Editing a nanobody against a Haloferacaceae HTH domain protein

The target is an HTH domain-containing protein from Haloferacaceae.

Target sequence: MTRNRDEEGKFTELTTSESVLKILENSDDPVMTATEIADKLDVSRDTVGRKLAQLAEVDKVGRKEVGARSVVWWIK

Starting nanobody, numbered sequentially like the target: QLQLVESGGGLVQAGGSLRLSCTASGSTNGMGWFRQGPGKEREFVAYIENLLGSIYYADSVKGRFTISRDNAKNTLYLQMNSLKSEDTAVYYCAAAVLVGVQVYPVWGKGTRVTVSS

Predicted starting complex, target first:
């Protein structure tokens, strides 16, 4: 039912940082990009990027610029 | 199975204050409050995300309601000040539970708040 999906969407939005960290914890790859994480969560890349920055501020994830236009993230 | 038990609802005059409590029987990925007024759909009120401690409020309650958590008691609170008749609703405690990467809600039974003029 669309009502249940609306409420689940609200909870996902409010809990995105938890889901982001779980994806990094579960990844077979040593690093991921914000786009890869966003694809797995069906959440916008901008939202994921903001949550990754917040997680990095509290030292839960690492961040590295690689090449000209890429940033990779990993669990600490 | 995670259980949420709300308390603190009641009748209060407009302009008054009330504090709701919700005790969780286990771990959550976040907790918050929703409410359902007469003839309305259930709406978001306030939320604390567990990992970062980020706090969110609906615009209609900002500045009047304060959400807080006592981790030692595994208890969530909603301090409601400057209450208005439109705050009359059943208030539901809700918790986010992460299963894999998906977030699922768990709901309490609700506690009734009636604001009289």
């Amino acid at each position: 039912m669309t009502r249940n999906r609306d409420e689940e969407g609200k909870f996902t939005e409010l809990t995105t940082s938890e889901s982001v960290l779980k994806i990094l914890e579960n990844s077979d790859d040593p690093v991921m990009t914000a786009t890869e994480i966003a694809d797995k969560l069906d959440v916008s890349r901008d939202t994921v990027g903001r949550k990754l920055a917040q997680l990095a501020e509290v030292d839960k994830v690492g961040r590295k610029e690689v090449g000209a236009r890429s940033v990779v993230w990993w669990i600490k | 199975q995670l259980q949420l038990v709300e308390s603190g609802g009641g009748l209060v005059q407009a302009g008054g204050s009330l504090r709701l409590s919700c005790t969780a029987s286990g771990s959550t990925n976040g907790m918050g409050w929703f409410r359902q007024g007469p003839g309305k759909e259930r709406e978001f009120v306030a939320y604390i995300e567990n990992l970062l401690g980020s706090i969110y409020y609906a615009d209609s309650v900002k500045g009047r309601f304060t959400i807080s958590r006592d981790n030692a008691k595994n208890t969530l609170y909603l301090q409601m000040n400057s209450l208005k008749s439109e705050d009359t609703a059943v208030y539901y405690c809700a918790a986010a539970v992460l299963v894999g990467v998906q977030v699922y809600p768990v709901w309490g039974k609700g506690t009734r708040v009636t604001v009289s003029s």

Structures and outcomes alike are computed rather than measured, with each effect drawn from a comparison of predicted interfaces.

The first design makes the binder edit p.Glu49Lys, and the modelled interface deteriorates sharply. Glu49 hydrogen-bonds to target Ser17, whereas with lysine the binder cannot be placed reliably. Reversing the charge is a plausible cause, though there are no new contacts to inspect. The starting nanobody remains the running best.

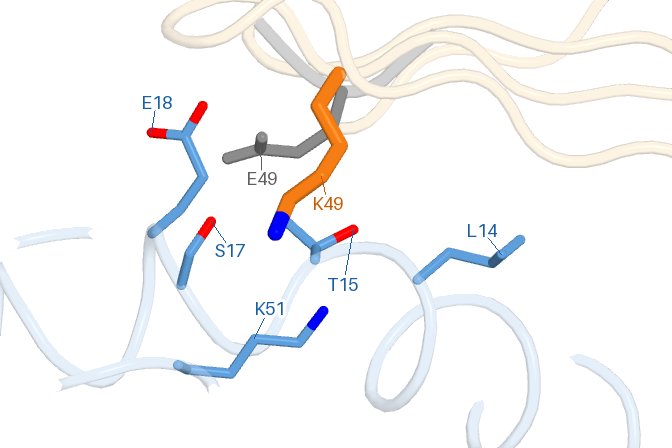
Binder edit p.Glu49Lys laid onto the earlier pose, with the old side chain gray, the new one orange, and target Ser17, Glu18 and Lys51 blue. Throughout, dashed lines are the polar contacts of just the one model drawn; the text counts only contacts that most of the models share.

With p.Tyr47Trp, the modelled interface improves. Tyrosine rests against target Phe11 and Leu14 and hydrogen-bonds to target Thr15. Tryptophan keeps the packing without that bond, suggesting that nonpolar contact matters more than a hydroxyl on this helical surface. Elsewhere, binder Asn50 gains a backbone hydrogen bond to target Glu18. This design becomes the running best.

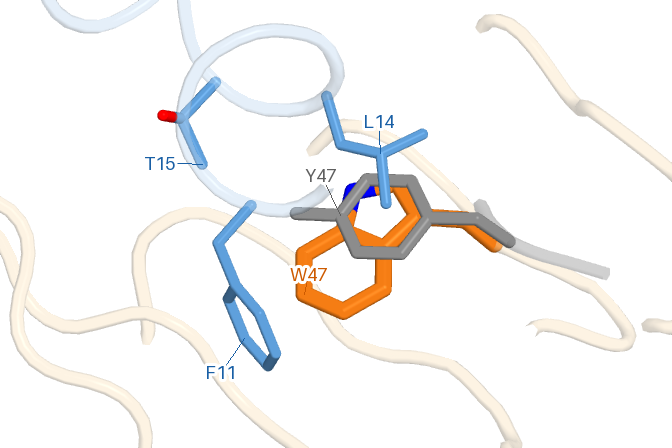
Binder edit p.Tyr47Trp beside target Phe11, Leu14 and Thr15.

Next, p.Trp47Val leaves the modelled interface essentially unchanged. The smaller valine still touches target Leu14 but no longer reaches Phe11. A large ring therefore seems dispensable here, provided the side chain stays hydrophobic. The running best keeps Trp47.

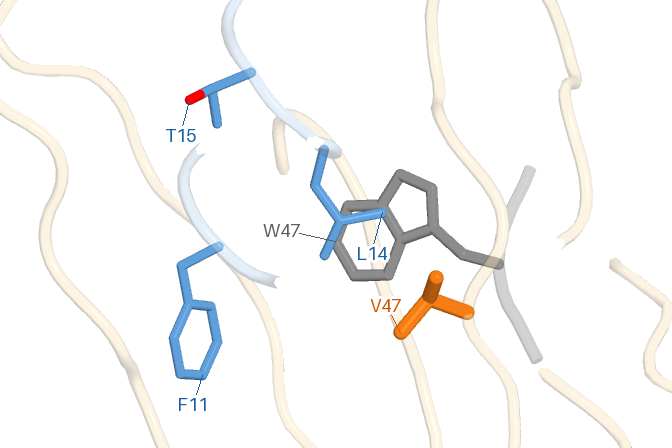
Binder edit p.Trp47Val with target Phe11, Leu14 and Thr15.

After p.Trp47Arg, the modelled interface deteriorates greatly. Tryptophan covers target Phe11 and Leu14, but the arginine design finds no dependable binding arrangement. Burying a charge against those greasy side chains probably costs too much in lost hydration.

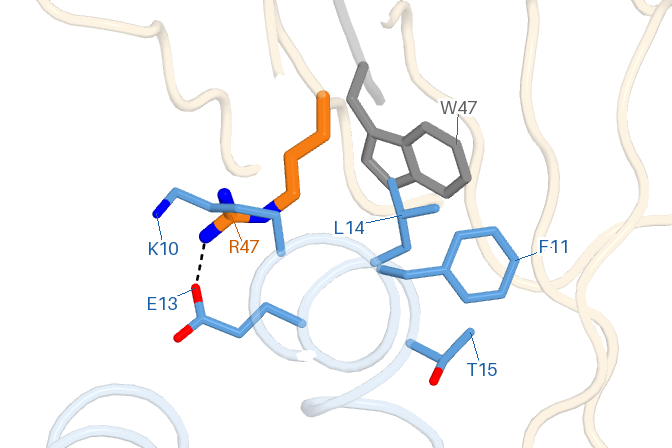
Binder edit p.Trp47Arg near target Lys10, Phe11 and Leu14.

The edit p.Glu49Leu makes the modelled interface deteriorate severely. In the running best, Glu49 hydrogen-bonds to target Ser17 and forms a salt bridge with target Lys51. Leucine can do neither, and the binder's placement becomes uncertain. Together with the lysine result, this suggests that the carboxylate itself is valuable.

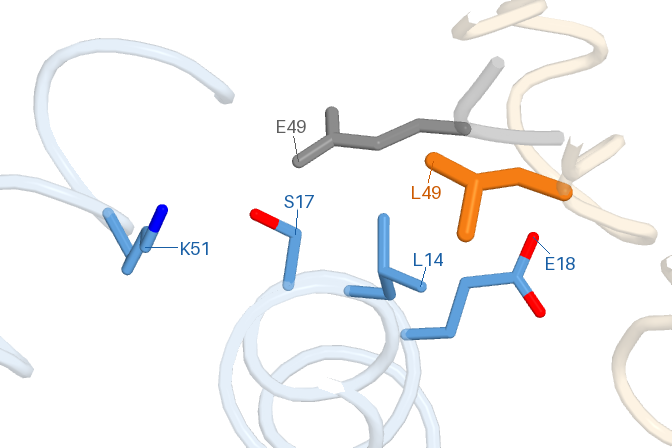
Binder edit p.Glu49Leu near target Ser17 and Lys51.

A design combines p.Asn29Asp and p.Leu51Ser, and the modelled interface improves. Binder Asn29 lies against target Glu18; aspartate forms a salt bridge with target Lys22 instead, although it sits near the like charge of Glu18. Binder Leu51 packs against target Glu18 and Leu21; serine keeps the backbone hydrogen bond to Glu18, adds a side-chain bond to it, and touches target Lys60. Neither edit can be credited alone, and both enter the running best.

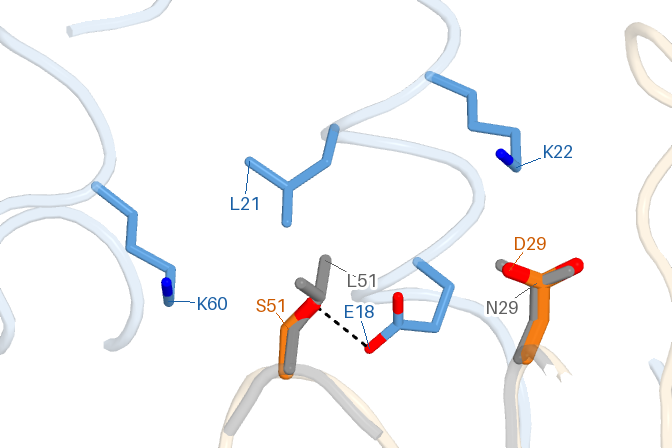
Binder edits p.Asn29Asp and p.Leu51Ser with target Glu18, Leu21, Lys22 and Lys60.

With p.Val103Thr, the modelled interface improves. Valine contacts target Phe11. Threonine, nearly the same shape, preserves that contact while also packing against and hydrogen-bonding to target Thr15. Its hydroxyl seems well suited to this polar edge of a hydrophobic patch. The edit joins the running best, even though binder Asp29 loses its salt bridge to target Lys22.

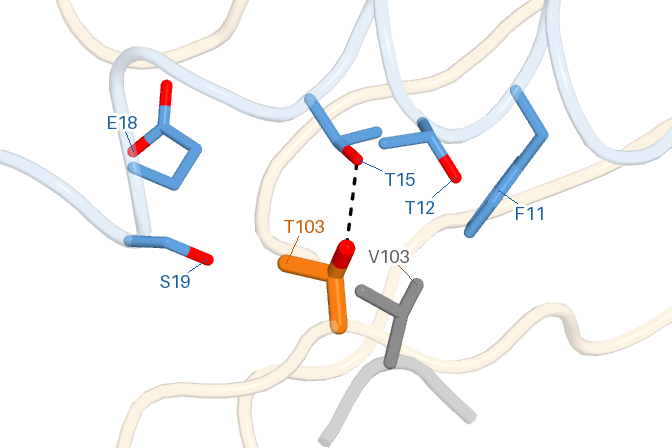
Binder edit p.Val103Thr beside target Phe11 and Thr15.

Under p.Ser51Ile, the modelled interface deteriorates. Isoleucine retains the backbone bond to target Glu18 and adds packing against Glu18 and Leu21, but it lacks the hydroxyl that serine offers to Glu18. The extra nonpolar contact apparently does not repay that loss.

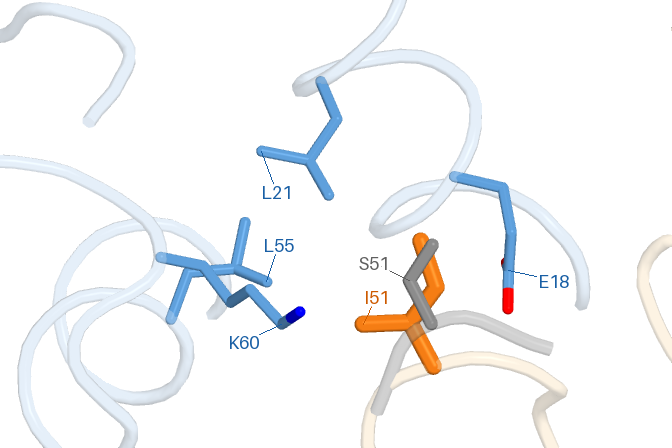
Binder edit p.Ser51Ile among target Glu18, Leu21 and Lys60.

The next design carries p.Thr103Glu, and its modelled interface deteriorates markedly. Glutamate still touches target Thr15 but gives up the hydrogen bond to it and the contact with target Phe11. Binder Val101 also loses its backbone bond to target Ser19. A longer, charged side chain probably fits poorly here and disturbs the surrounding binder loop.

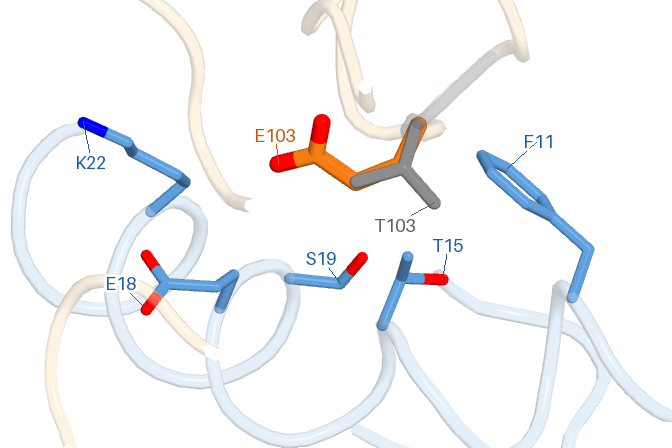
Binder edit p.Thr103Glu with target Phe11, Thr15 and Ser19.

Following p.Pro105Leu, the modelled interface deteriorates drastically. Proline sits against target Phe11, while the leucine design yields no trustworthy complex. Because proline restricts the backbone, it may hold this binder loop in shape as well as supplying contact.

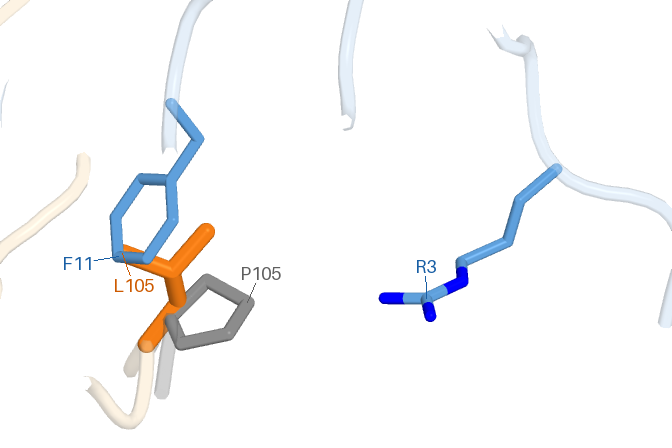
Binder edit p.Pro105Leu laid onto the earlier pose, near target Arg3 and Phe11.

Pairing p.Trp47Tyr with p.Ser51Leu makes the modelled interface deteriorate greatly. Both restore starting residues. Tyrosine touches target Phe11, Leu14 and Thr15, just as tryptophan does. Leucine packs against target Ser17, Glu18 and Leu21, but the hydrogen bonds from binder positions 50 and 51 to Glu18 vanish. That loss may contribute, although this design cannot separate the edits.

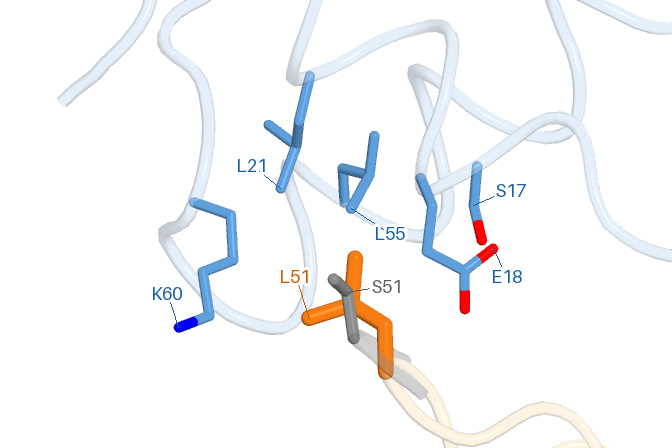
Binder edit p.Ser51Leu with target Ser17, Glu18 and Leu21.

When p.Asp29Arg and p.Pro105Thr come together, the modelled interface deteriorates steeply. In the running best, Asp29 lies near target Glu18 and Pro105 against target Phe11; the edited binder has no reliable placement. Arginine might be expected to relieve charge repulsion, but its own effect is hidden. Losing proline could be enough, given the earlier leucine result.

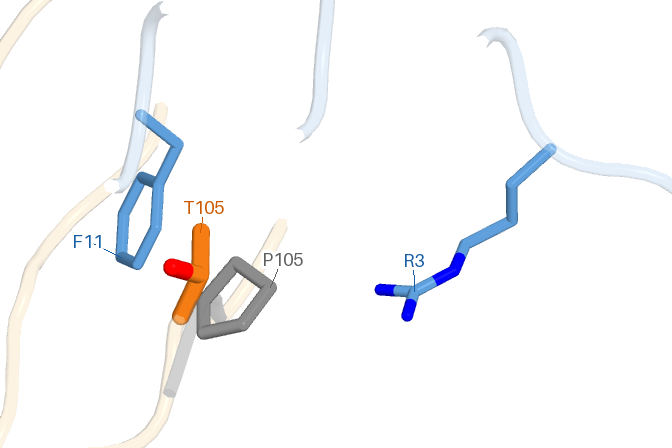
Binder edit p.Pro105Thr laid onto the earlier pose, near target Arg3 and Phe11.

With p.Ser51Trp and p.Val101Ile, the modelled interface deteriorates. Tryptophan reaches target Leu21 and Val58 but forfeits serine's side-chain bond to Glu18. Isoleucine keeps valine's backbone bond to target Ser19 and its packing with Ile23 and Leu41, while exchanging target Lys22 for Lys40. The missing hydroxyl is a reasonable suspect, but either edit could be responsible.

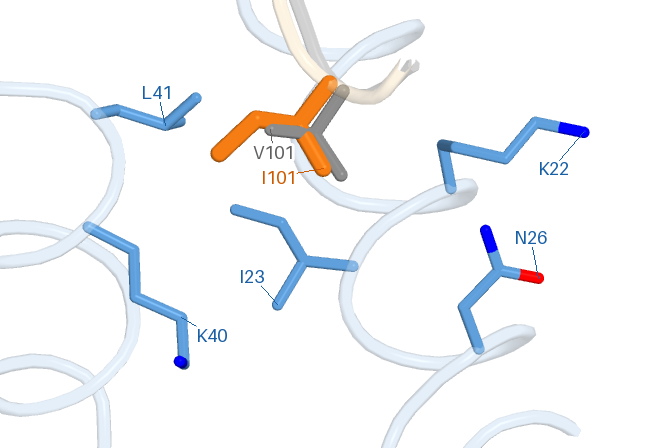
Binder edit p.Val101Ile among target Lys22, Ile23, Lys40 and Leu41.

For p.Ser51Lys, the modelled interface deteriorates. Lysine looks like a natural partner for target Glu18, yet no salt bridge appears. Only the backbone bond survives, and serine's side-chain bond and contact with target Lys60 are gone. Opposite charges presumably help only when geometry lets them meet.

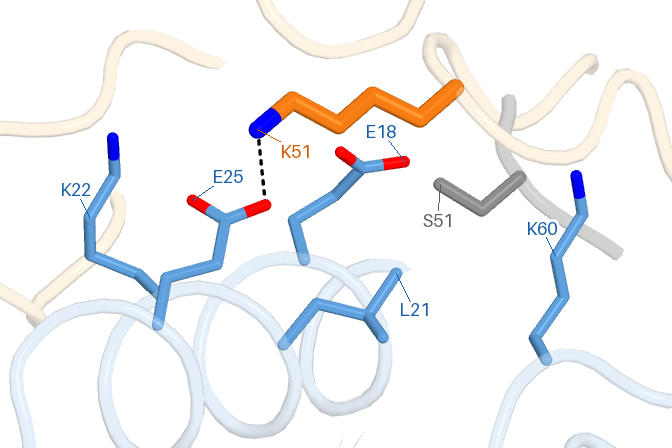
Binder edit p.Ser51Lys near target Glu18 and Lys60.

The edit p.Ser51Tyr causes the modelled interface to deteriorate. The ring lies against target Leu21, Leu55 and Lys60, but its hydroxyl does not replace serine's bond to target Glu18. What seems to count is a hydroxyl held close to the backbone.

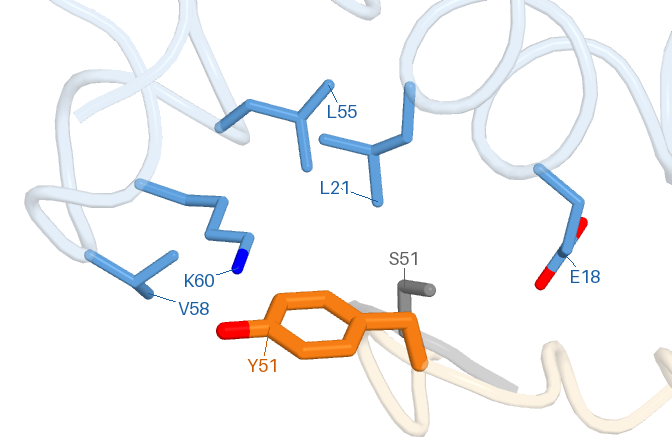
Binder edit p.Ser51Tyr with target Glu18, Leu21, Leu55 and Lys60.

Made alone, p.Trp47Tyr sees the modelled interface deteriorate sharply. Tryptophan spans target Phe11, Leu14 and Thr15, whereas tyrosine here holds only Leu14, and binder Thr103 also slips off Phe11. Since valine is tolerated in an earlier design, reduced size is an incomplete explanation; tyrosine's polar tip may be unwelcome.

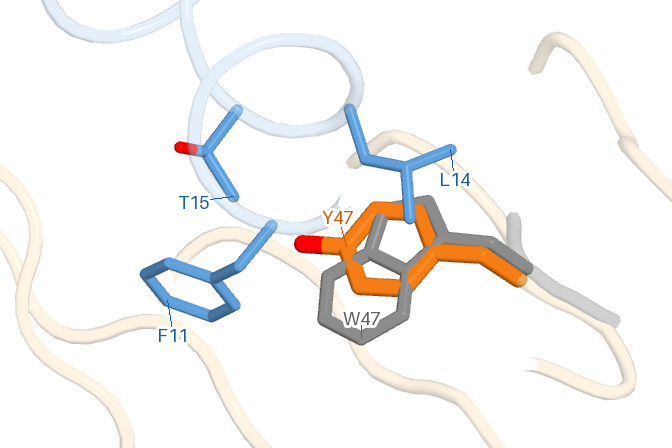
Binder edit p.Trp47Tyr beside target Phe11, Leu14 and Thr15.

In the p.Leu52Tyr design, the modelled interface deteriorates. Leucine fits against target Ser17, Gln54 and Leu55. Tyrosine leaves Gln54, hydrogen-bonds to Ser17 and extends to target Val58 and Lys60. Meanwhile, binder Tyr56 loses its hydrogen bond to target Lys51, and binder Ser51 its contact with Lys60. The bulkier ring may gain contacts at its neighbours' expense.

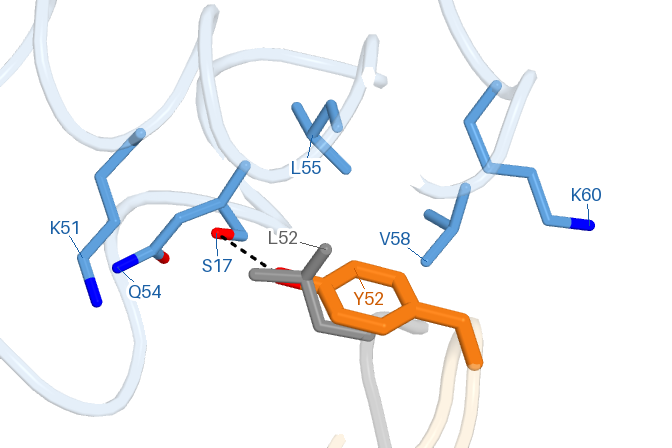
Binder edit p.Leu52Tyr among target Ser17, Gln54, Leu55, Val58 and Lys60.

With p.Leu98Gln, the modelled interface deteriorates severely. Leucine leans on target Lys22, whose long hydrocarbon stem can serve as a nonpolar surface. Glutamine instead contacts target Glu18 and hydrogen-bonds to its backbone. Target Ser19 gains a bond from binder Thr103 but loses the backbone bond from binder Val101, so the polar replacement may shift how the loop sits.

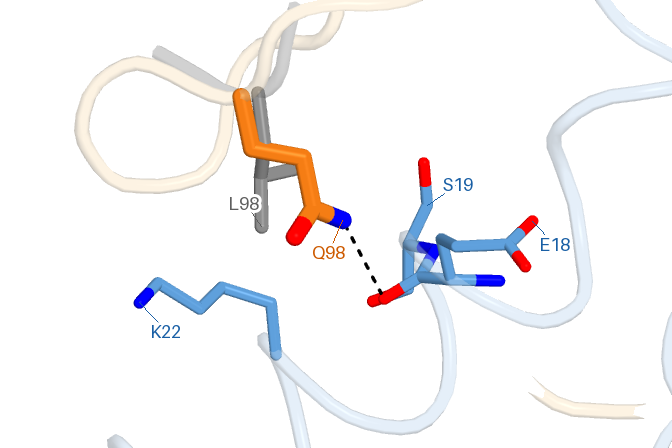
Binder edit p.Leu98Gln near target Glu18, Ser19 and Lys22.

Combining p.Ser51Leu and p.Gln102Arg makes the modelled interface deteriorate greatly. Leucine trades serine's side-chain bond to target Glu18 for packing against Glu18 and Leu21. Binder Gln102 only grazes target Ser19, Lys40 and Leu41, and arginine merely brushes Ser19. The result agrees with the other serine replacements, but these contacts do not clearly explain its size or divide the blame.

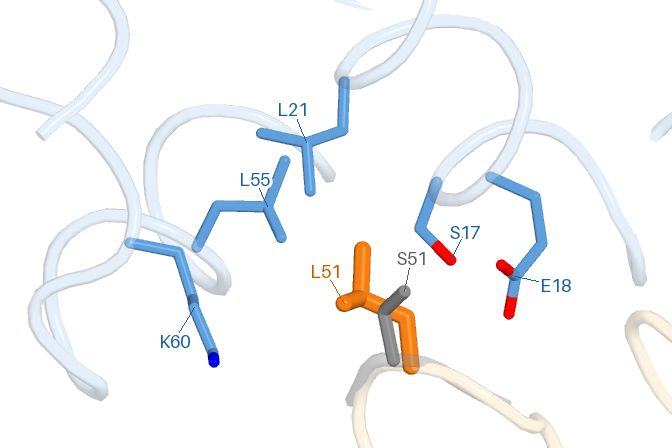
Binder edit p.Ser51Leu beside target Glu18, Leu21 and Lys60.

The best design overall carries p.Asn29Asp, p.Tyr47Trp, p.Leu51Ser and p.Val103Thr. Its modelled interface improves greatly on the starting one and is predicted with confidence.

Final sequence: QLQLVESGGGLVQAGGSLRLSCTASGSTDGMGWFRQGPGKEREFVAWIENSLGSIYYADSVKGRFTISRDNAKNTLYLQMNSLKSEDTAVYYCAAAVLVGVQTYPVWGKGTRVTVSS

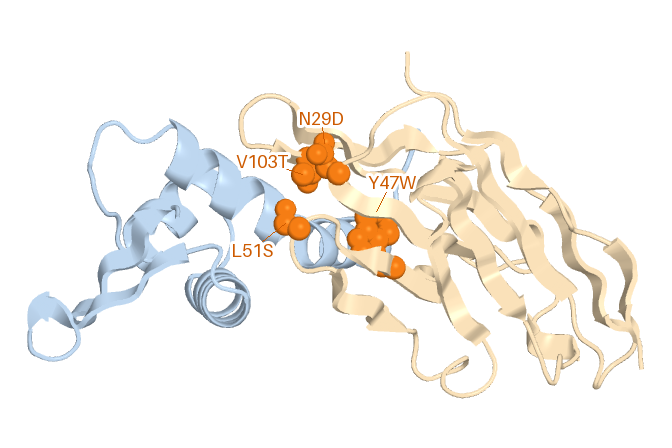
The final complex, with the target pale blue, the binder pale orange and the side chains that differ from the start as orange spheres.

The predictions favor a binder that covers target Phe11 and Leu14 with nonpolar side chains. At binder position 47, that means tryptophan, with valine comparable where tested, and avoiding tyrosine or arginine. Binder Pro105 is best retained, and position 103 favors threonine, which touches target Phe11 while bonding to Thr15, over valine and especially glutamate. Binder Phe44, Tyr56 and Ala96 also cover this patch, though no edit tests them.

Around that patch, the predictions favor precisely placed polar groups: binder Glu49 facing target Lys51, and the small Ser51 bonding to target Glu18. Lysine or leucine at binder position 49 and larger residues at 51 are best avoided. Binder Asp29 accompanies the serine, but its own value is unresolved. Leucine is favored over tyrosine at binder position 52 and over glutamine at 98, alongside an intact backbone bond from binder Val101 to target Ser19. Added bulk or a new hydrogen bond tends not to pay in these models when it displaces the interactions already holding those positions.